# Recognition of a cytochrome c domain-containing protein by a nanobody

The target was a cytochrome c domain-containing protein from Betaproteobacteria, possibly a single domain of it: MRHRQFAIAFALLCFGSATQAEDARAAAKSSASDKPLYTVVDGYKVDADTLQGFRTWRAAACDRCHGANQEGMVGPSLIESLKTLSRDEFVTVVRDGRLDKGMQSFGSDQRVMDNIDHLYAYLKGRSDGAITRARVSAIE

The starting binder was a nanobody (VHH): QVQLVESGGGLVRTGGSLRLSCAASGSISSDNAMKWYRQAPGLQREWIATIFSTGKTYYASSVEGRFTGSRENEETVYLYLNNLEPEDTAVYYCEVFDYPDYSAYWGQGTQVTVSS

This is the structural model for those sequences.
């Protein structure tokens, strides 16, 4: 007796539906992460926001204490520190300072605070090793 | 083209003293930092001191109280090494950082050897 009709058709439909839902979640998750923190070409050409981070770094004279290559000097290495500091922790330290450790508060420096996310992007790109030079320029 | 020349290294006994010199030639802005580093065999280069163009000077904790930096002018700095110990044996490098140009220039280094 040939029982060829119903079992094969239902199995294919069930698998198709589950696979499609899981693929849609993976695609949605990929879309939610489309905007990277920074974009780098050739190790030193960066997106405009990250370049503003470098300008903020210079204007606030962060390099006088942390070193121009973020390697550490009187202030700690930011190359190393940003391996473990979250974005929110970074913002808190810069805004509030660590006066007992010799780092001033930048919370009343509007130039720094308006650009704090750009500053973070630049320094994180340095700490990640993706930005290979302290001096950066625009992607063009 | 900026060039840096370190001098004053040599062999000295434990407890001895040396004066290192760093002289820059070429076009360096007045807004600069002249820095001292050292590197012992097999170790990473270690920052020791920074002498800003203002004369403000900072030291690594490993040398503070024993080493003294001074600036003679925009192109010349000294590092006085006192109470030297064998662990101070290294090649000592000078770097100038030109803030307007945002560029670093390095010397060839001078050897310091401290014997027990």
């Amino acid at each position: 007796m040939r029982h060829r009709q119903f079992a094969i058709a239902f199995a294919l439909l069930c698998f198709g539906s589950a696979t499609q839902a899981e693929d849609a979640r993976a695609a949605a998750k990929s879309s939610a992460s489309d905007k990277p923190l920074y974009t780098v070409v050739d190790g030193y050409k960066v997106d405009a926001d990250t370049l503003q981070g470098f300008r903020t770094w210079r204007a606030a004279a962060c390099d006088r204490c942390h070193g121009a290559n973020q390697e550490g000097m009187v202030g700690p290495s930011l190359i190393e520190s940003l391996k473990t500091l979250s974005r929110d922790e970074f913002v808190t330290v810069v805004r509030d300072g660590r006066l007992d450790k010799g780092m001033q508060s930048f919370g009343s420096d509007q130039r720094v605070m308006d650009n704090i996310d750009h500053l973070y992007a630049y320094l994180k790109g340095r700490s990640d090793g993706a930005i290979t030079r302290a001096r950066v320029s625009a992607i063009e | 083209q900026v060039q840096l020349v370190e001098s004053g290294g040599g062999l000295v006994r434990t407890g001895g003293s040396l004066r290192l010199s760093c002289a820059a030639s070429g076009s360096i802005s007045s807004d600069n930092a002249m820095k001292w580093y050292r590197q012992a065999p097999g170790l990473q280069r270690e920052w020791i001191a920074t002498i800003f163009s203002t004369g403000k000077t900072y030291y690594a904790s490993s040398v503070e109280g024993r080493f003294t930096g001074s600036r003679e002018n925009e192109e010349t700095v000294y590092l006085y090494l006192n109470n030297l110990e064998p662990e101070d044996t290294a090649v000592y490098y000078c770097e100038v950082f030109d803030y307007p140009d945002y560029s670093a220039y390095w010397g060839q280094g001078t050897q310091v050897t401290v014997s027990s």

The site on the target combined helical residues (Phe54, Trp57, Arg58, Asp63 and Arg64) with loop residues (Ala68, Met73, Val74, Ala134 and Arg135), and Glu71 also touched the starting nanobody. It thus offered charged groups alongside nonpolar surface. Residues are numbered sequentially along each chain, rather than by an antibody scheme.

Each design was made from the best one so far, the current lead, and compared with it. All structures and changes in binding were computed, and none was checked by experiment.

## K35I

Lys35, in CDR1 of the starting nanobody, formed a salt bridge with the target's Glu71. With isoleucine in its place, predicted binding was stronger, and this design became the current lead. Ile35 made no consistent contact of its own, while the binder's Arg45 gained a salt bridge to Glu71. The lysine's charge was therefore probably replaceable, and an uncharged side chain may have been a better neighbor for the target's Met73.

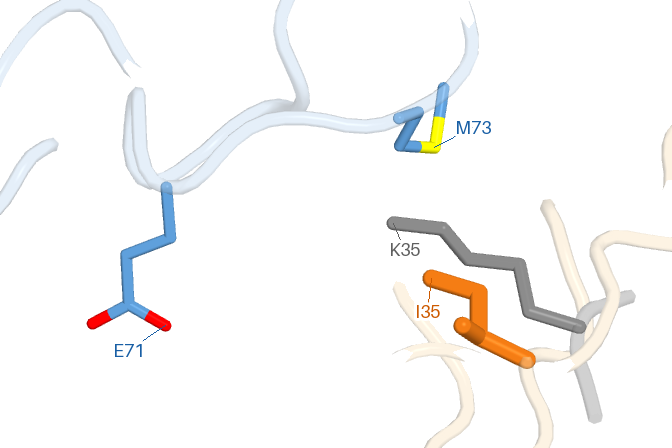
K35I near the target's Glu71 and Met73, with the old side chain in gray, the new one in orange and target residues in blue. These views use one predicted model apiece and draw its polar contacts as dashes; the text counts only contacts that most of the models share.

## Y102D

Tyr102, in CDR3, lay against the target's Phe54, Arg58, Asp63, Ala68 and Arg135 and hydrogen-bonded to Trp57 and Asp63. Its mutation to aspartate was predicted to be severely damaging, and no reliable binding mode emerged. The likely cost was the loss of a large ring that could fill this part of the site while presenting a hydroxyl to polar partners.

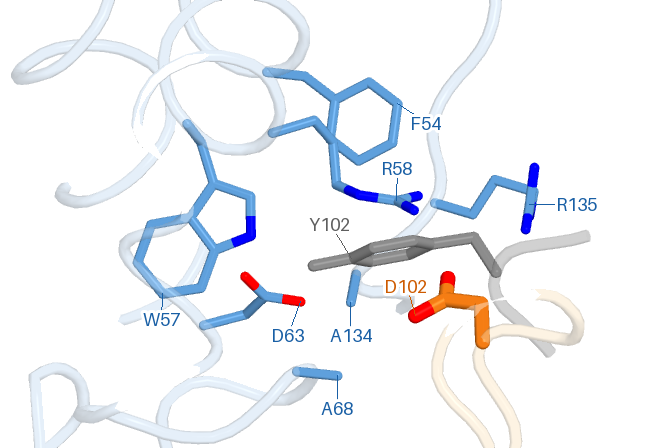
Y102D among the target's Phe54, Trp57, Arg58, Asp63, Ala68, Ala134 and Arg135.

## Y58W

The binder's Tyr58, in CDR2, rested on the target's Val74. A design with tryptophan here scored far below the current lead and could not be placed on the target with confidence. Although both residues are aromatic, the broader indole may not have fitted the space beside Val74.

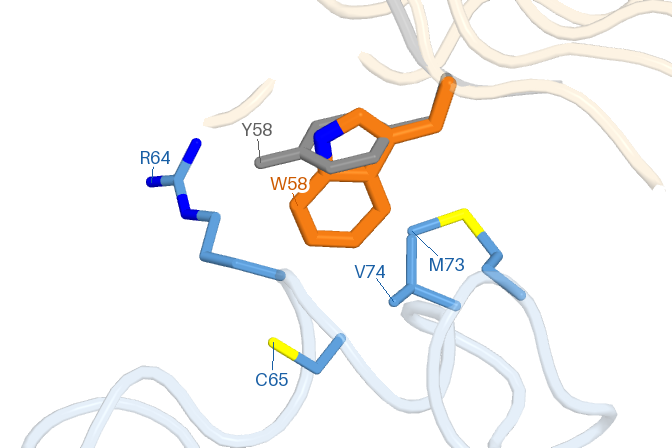
Y58W, overlaid on the earlier pose, near the target's Arg64, Cys65, Met73 and Val74.

## F52Y

Phe52, also in CDR2, packed against the target's Arg64, and mutation to tyrosine added a hydroxyl to its ring. Predicted affinity was lower, so Phe52 stayed. Tyr52 made a hydrogen bond to the backbone of Arg64 in place of the earlier packing. A hydroxyl must shed water to form such a bond, and the exchange apparently did not repay the lost ring contact.

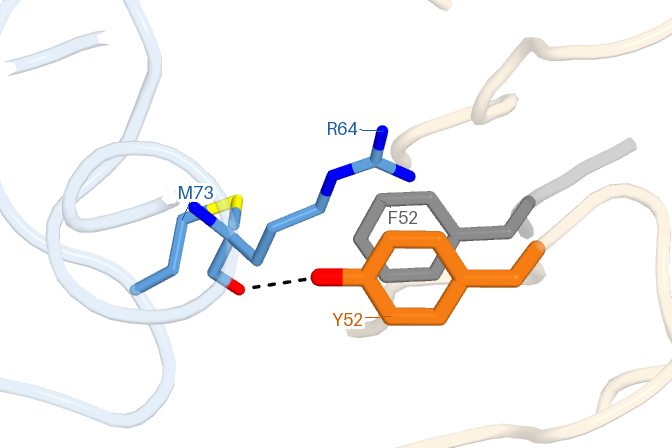
F52Y beside the target's Arg64 and Met73.

## Y102V

This design put valine in place of Tyr102, the CDR3 residue that spanned the target's surface from Phe54 to Arg135. It was predicted to bind far worse, and its orientation on the target was uncertain. Valine is uncharged, so the earlier result with aspartate could not be put down to charge alone. Both side chains probably lacked the reach of tyrosine.

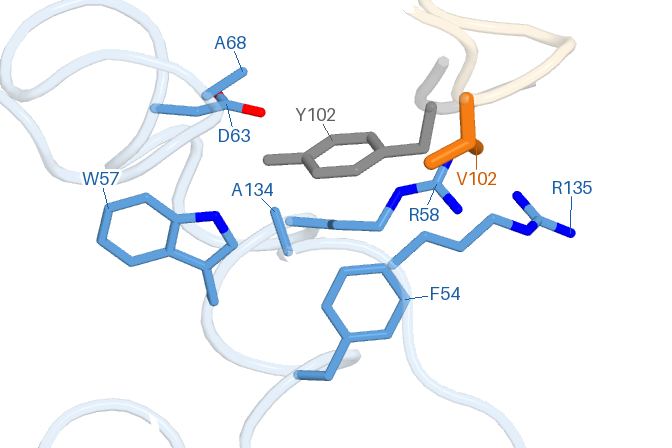
Y102V, overlaid on the earlier pose, with the target's Phe54, Trp57, Arg58, Asp63, Ala68, Ala134 and Arg135.

## Y99Q

Tyr99, in CDR3, made a backbone hydrogen bond with the target's Arg58 and lay against Asp63 and Arg64. With glutamine here, predicted binding was much weaker, and no dependable complex was obtained. Glutamine has the same backbone groups, which suggested that the tyrosine side chain itself mattered, through its packing or by holding the loop in shape.

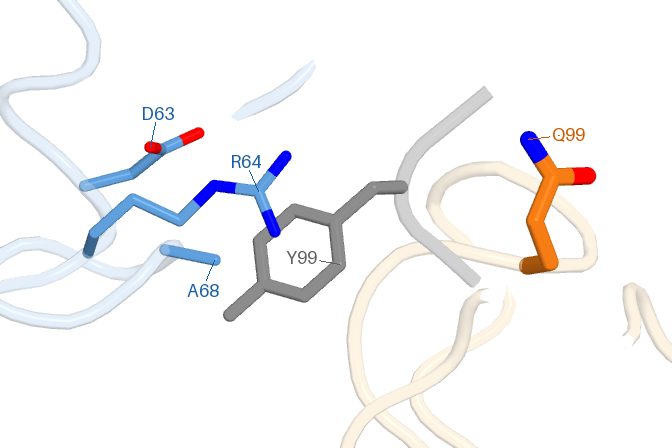
Y99Q, superimposed on the earlier pose, near the target's Asp63, Arg64 and Ala68.

## Y99L

Leucine was next substituted for Tyr99, offering a nonpolar side chain where the ring had met the target's Asp63 and Arg64. This design scored well below the current lead, again without a trustworthy binding mode. Hydrophobic bulk alone seemed unable to stand in for tyrosine, which remained.

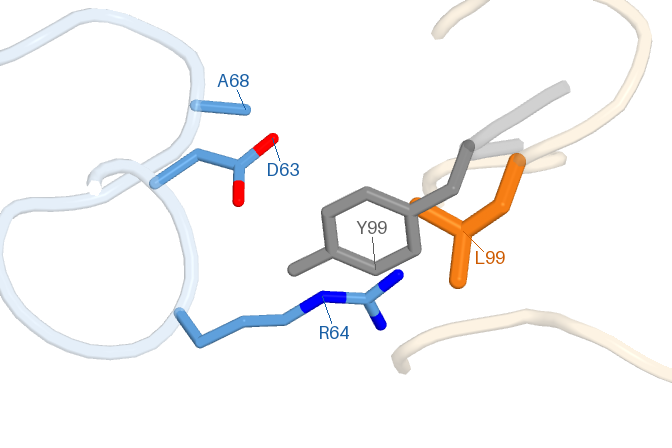
Y99L, superimposed on the earlier pose, near the target's Asp63, Arg64 and Ala68.

## D101Y

Asp101, in CDR3, was linked to the target's Arg135 by a backbone hydrogen bond. Its mutation to tyrosine was predicted to be advantageous, and the design became the current lead, carrying K35I and D101Y. Tyr101 kept the same bond and added no other contact, so the interface did not explain the gain. The aspartate had formed no salt bridge with Arg135, which may be why its charge could be spared.

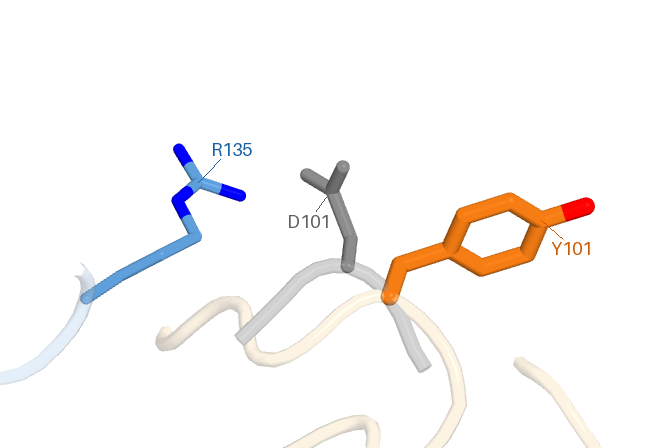
D101Y beside the target's Arg135.

## Y101G

The new Tyr101, whose link to the target's Arg135 ran through the backbone, was changed to glycine. Predicted affinity was much lower, the complex was poorly defined, and tyrosine was retained. Glycine allows far more backbone freedom than either aspartate or tyrosine. It may have loosened the stretch of CDR3 that made this bond and positioned Tyr102.

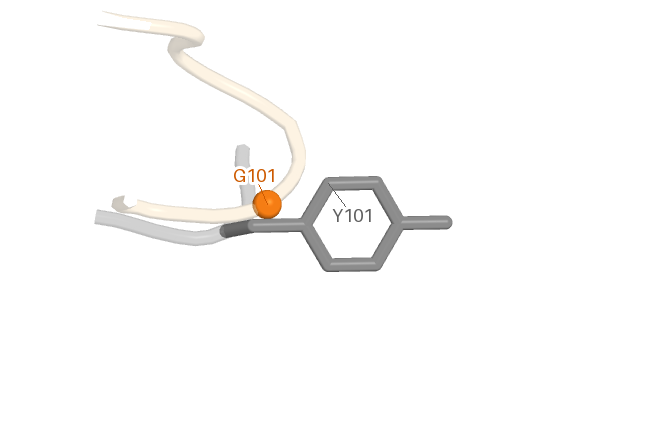
Y101G, overlaid on the earlier pose, with no target residue close enough to be drawn.

## S103E

Ser103, in CDR3, only grazed the target's Arg135. The design with glutamate here scored above the current lead and replaced it, adding S103E to the mutations carried forward. Glu103 formed a salt bridge with Arg135, its longer acidic side chain reaching a charge that serine could not complement. This pairing probably accounted for the gain. Elsewhere, a contact that the binder's Ile35 had by then made with the target's Met73 was lost.

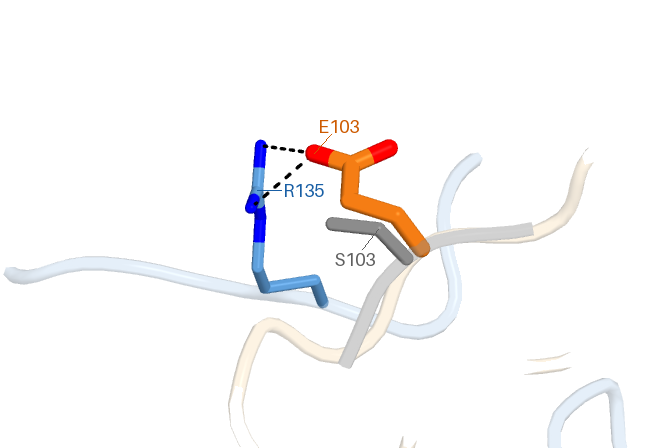
S103E beside the target's Arg135.

## Y99F

Phenylalanine at position 99 kept the ring that had lain on the target's Asp63 and Arg64 and removed only the hydroxyl. The mutation was predicted to be highly damaging, with no convincing placement of the nanobody. No hydrogen bond had been identified for that hydroxyl, so the contacts left the result unexplained. Taken with glutamine and leucine, it suggested that the ring and its polar tip were needed together.

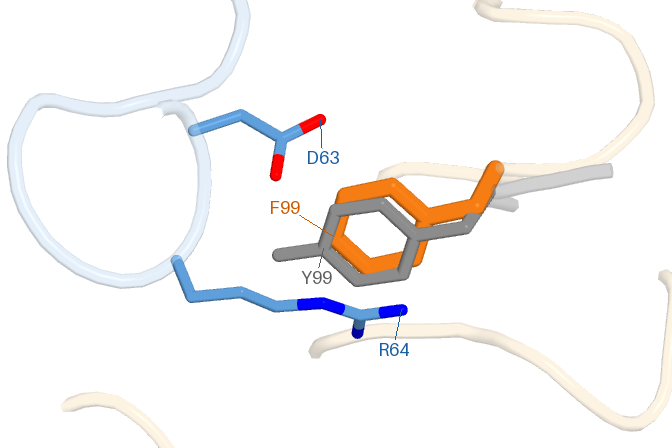
Y99F near the target's Asp63 and Arg64.

## Y102H

Histidine, another ring capable of hydrogen bonding, replaced the binder's Tyr102, the partner of the target's Trp57 and Asp63. Predicted binding was far weaker, and the geometry of the complex was unreliable. The imidazole is shorter than the phenol of tyrosine. Like aspartate and valine, it probably could not fill the space and reach both polar partners at once.

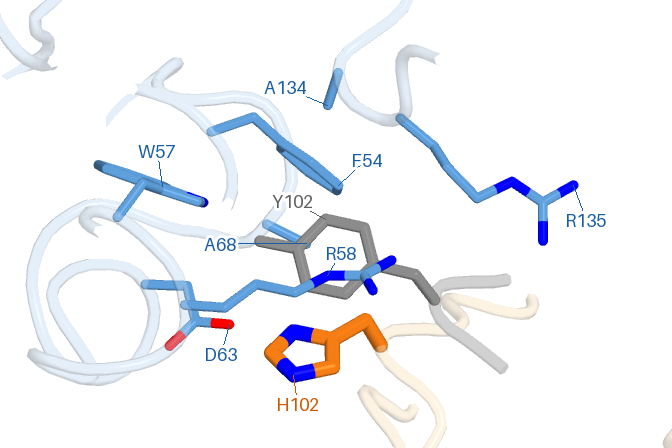
Y102H among the target's Phe54, Trp57, Arg58, Asp63, Ala68, Ala134 and Arg135.

## Y102V alongside Tyr101 and Glu103

Valine was tried again in place of Tyr102, whose packing and hydrogen bonds to the target were now flanked by Tyr101 and Glu103. The design was predicted to bind much worse than the current lead and again lacked a well-defined binding mode. The altered neighbors evidently could not compensate for the missing ring.

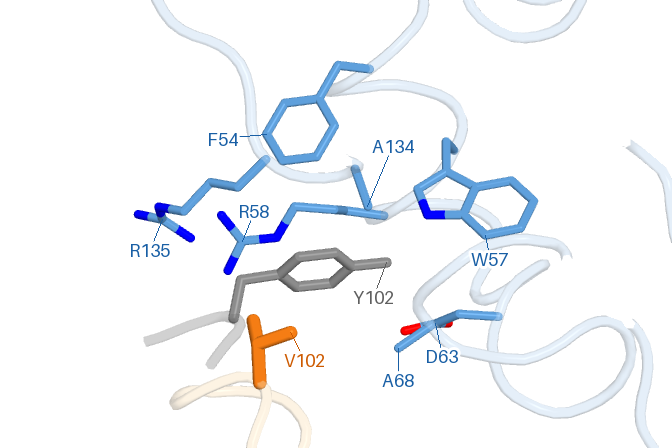
Y102V with the target's Phe54, Trp57, Arg58, Asp63, Ala68, Ala134 and Arg135.

## F52Q

The binder's Phe52, which lay on the target's Arg64, was mutated to glutamine. Predicted affinity was far lower, and the mutation was dropped. Gln52 made only slight contact with Arg64, although the binder's Ile35 regained its packing on the target's Met73. Both tyrosine and glutamine had thus given up the packing on Arg64, suggesting that a plain aromatic ring suited the arginine's long chain and flat guanidinium group best.

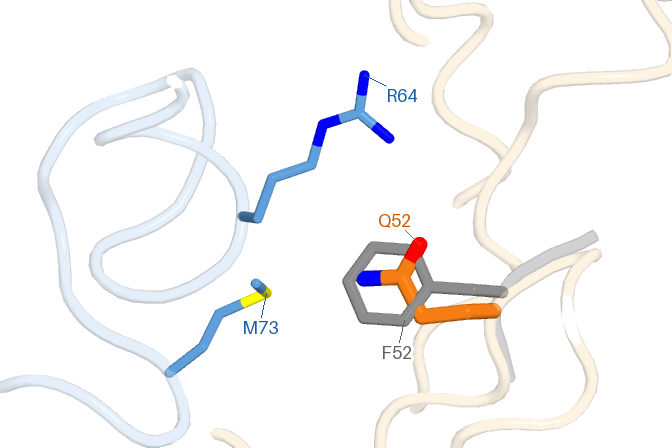
F52Q beside the target's Arg64 and Met73.

## D31Y

Asp31, in CDR1, formed a salt bridge with the target's Arg64. With tyrosine substituted, the design scored far below the current lead and found no credible position on the target. The same exchange had been favored at position 101, but here the aspartate's charge had a direct partner. Losing that pairing, perhaps with added crowding, was the likely cause.

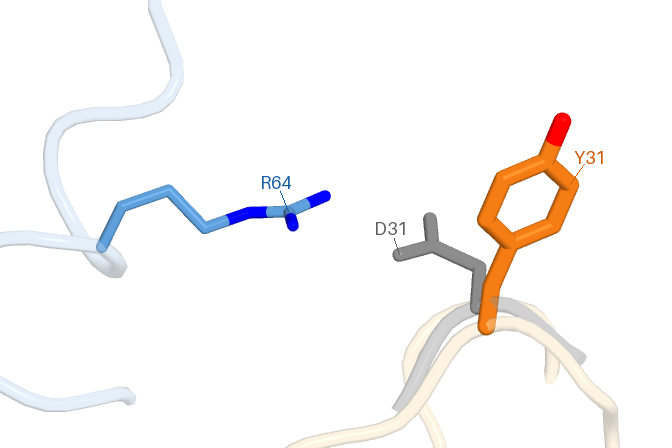
D31Y, overlaid on the earlier pose, beside the target's Arg64.

## T50V

Thr50, in CDR2, packed against the target's Met73, and valine exchanged its hydroxyl for a methyl group with little change in shape. This design was predicted to bind better and became the current lead. Val50 kept the contact with Met73, and the binder's Ile35 packed on it once more. A wholly nonpolar surface probably suited the methionine better.

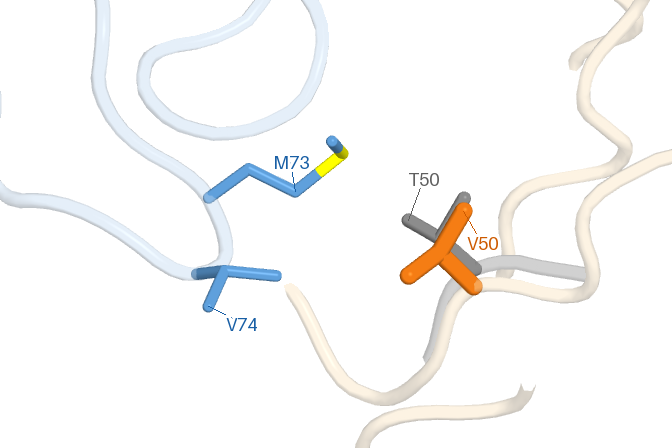
T50V near the target's Met73 and Val74.

## The resulting design

The best design overall carried K35I, T50V, D101Y and S103E. Its predicted binding was far stronger than that of the starting nanobody, and its interface was modelled with confidence.

Its sequence was: QVQLVESGGGLVRTGGSLRLSCAASGSISSDNAMIWYRQAPGLQREWIAVIFSTGKTYYASSVEGRFTGSRENEETVYLYLNNLEPEDTAVYYCEVFDYPYYEAYWGQGTQVTVSS

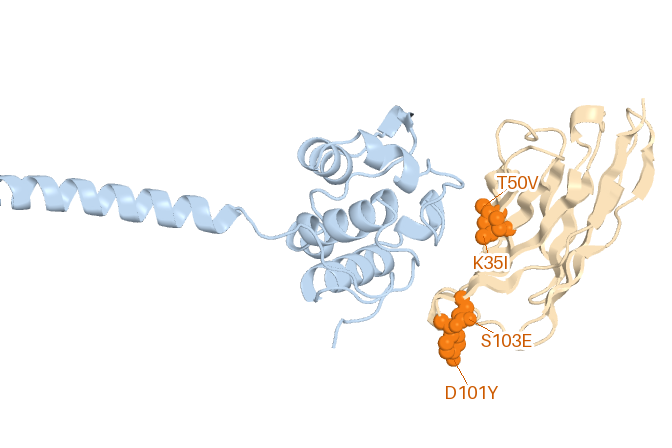
The whole final complex, with the target in pale blue, the binder in pale orange and side chains that differ from the start as orange spheres.

## What the target wants from a binder

The predictions favored a CDR3 built around Tyr102 and Tyr99. Tyr102 occupied the surface formed by the target's Phe54, Trp57, Arg58, Asp63, Ala68 and Arg135, while Tyr99 covered Asp63 and Arg64. Neither tolerated any replacement tried. Backbone hydrogen bonds tied the binder's Tyr99 and Pro100 to the target's Arg58, and Tyr101 to Arg135. Position 101 did best with tyrosine, and Phe97, never varied, lay against the target's Ala68.

Acidic side chains were favored where they could pair directly with a target arginine: Asp31 with Arg64, and Glu103 with Arg135. Arg64 also called for the unsubstituted ring of Phe52. Around the target's Met73 and Val74, the models preferred close-fitting hydrophobic cover, supplied by the binder's Ile35, Trp47, Val50 and Tyr58. Contact with the target's Glu71 appeared dispensable and was absent from the final interface.

The predictions argued against replacing Tyr99 or Tyr102, even with another ring, and against glycine at 101, tryptophan at 58, polar groups at 52 or giving up the acid at 31.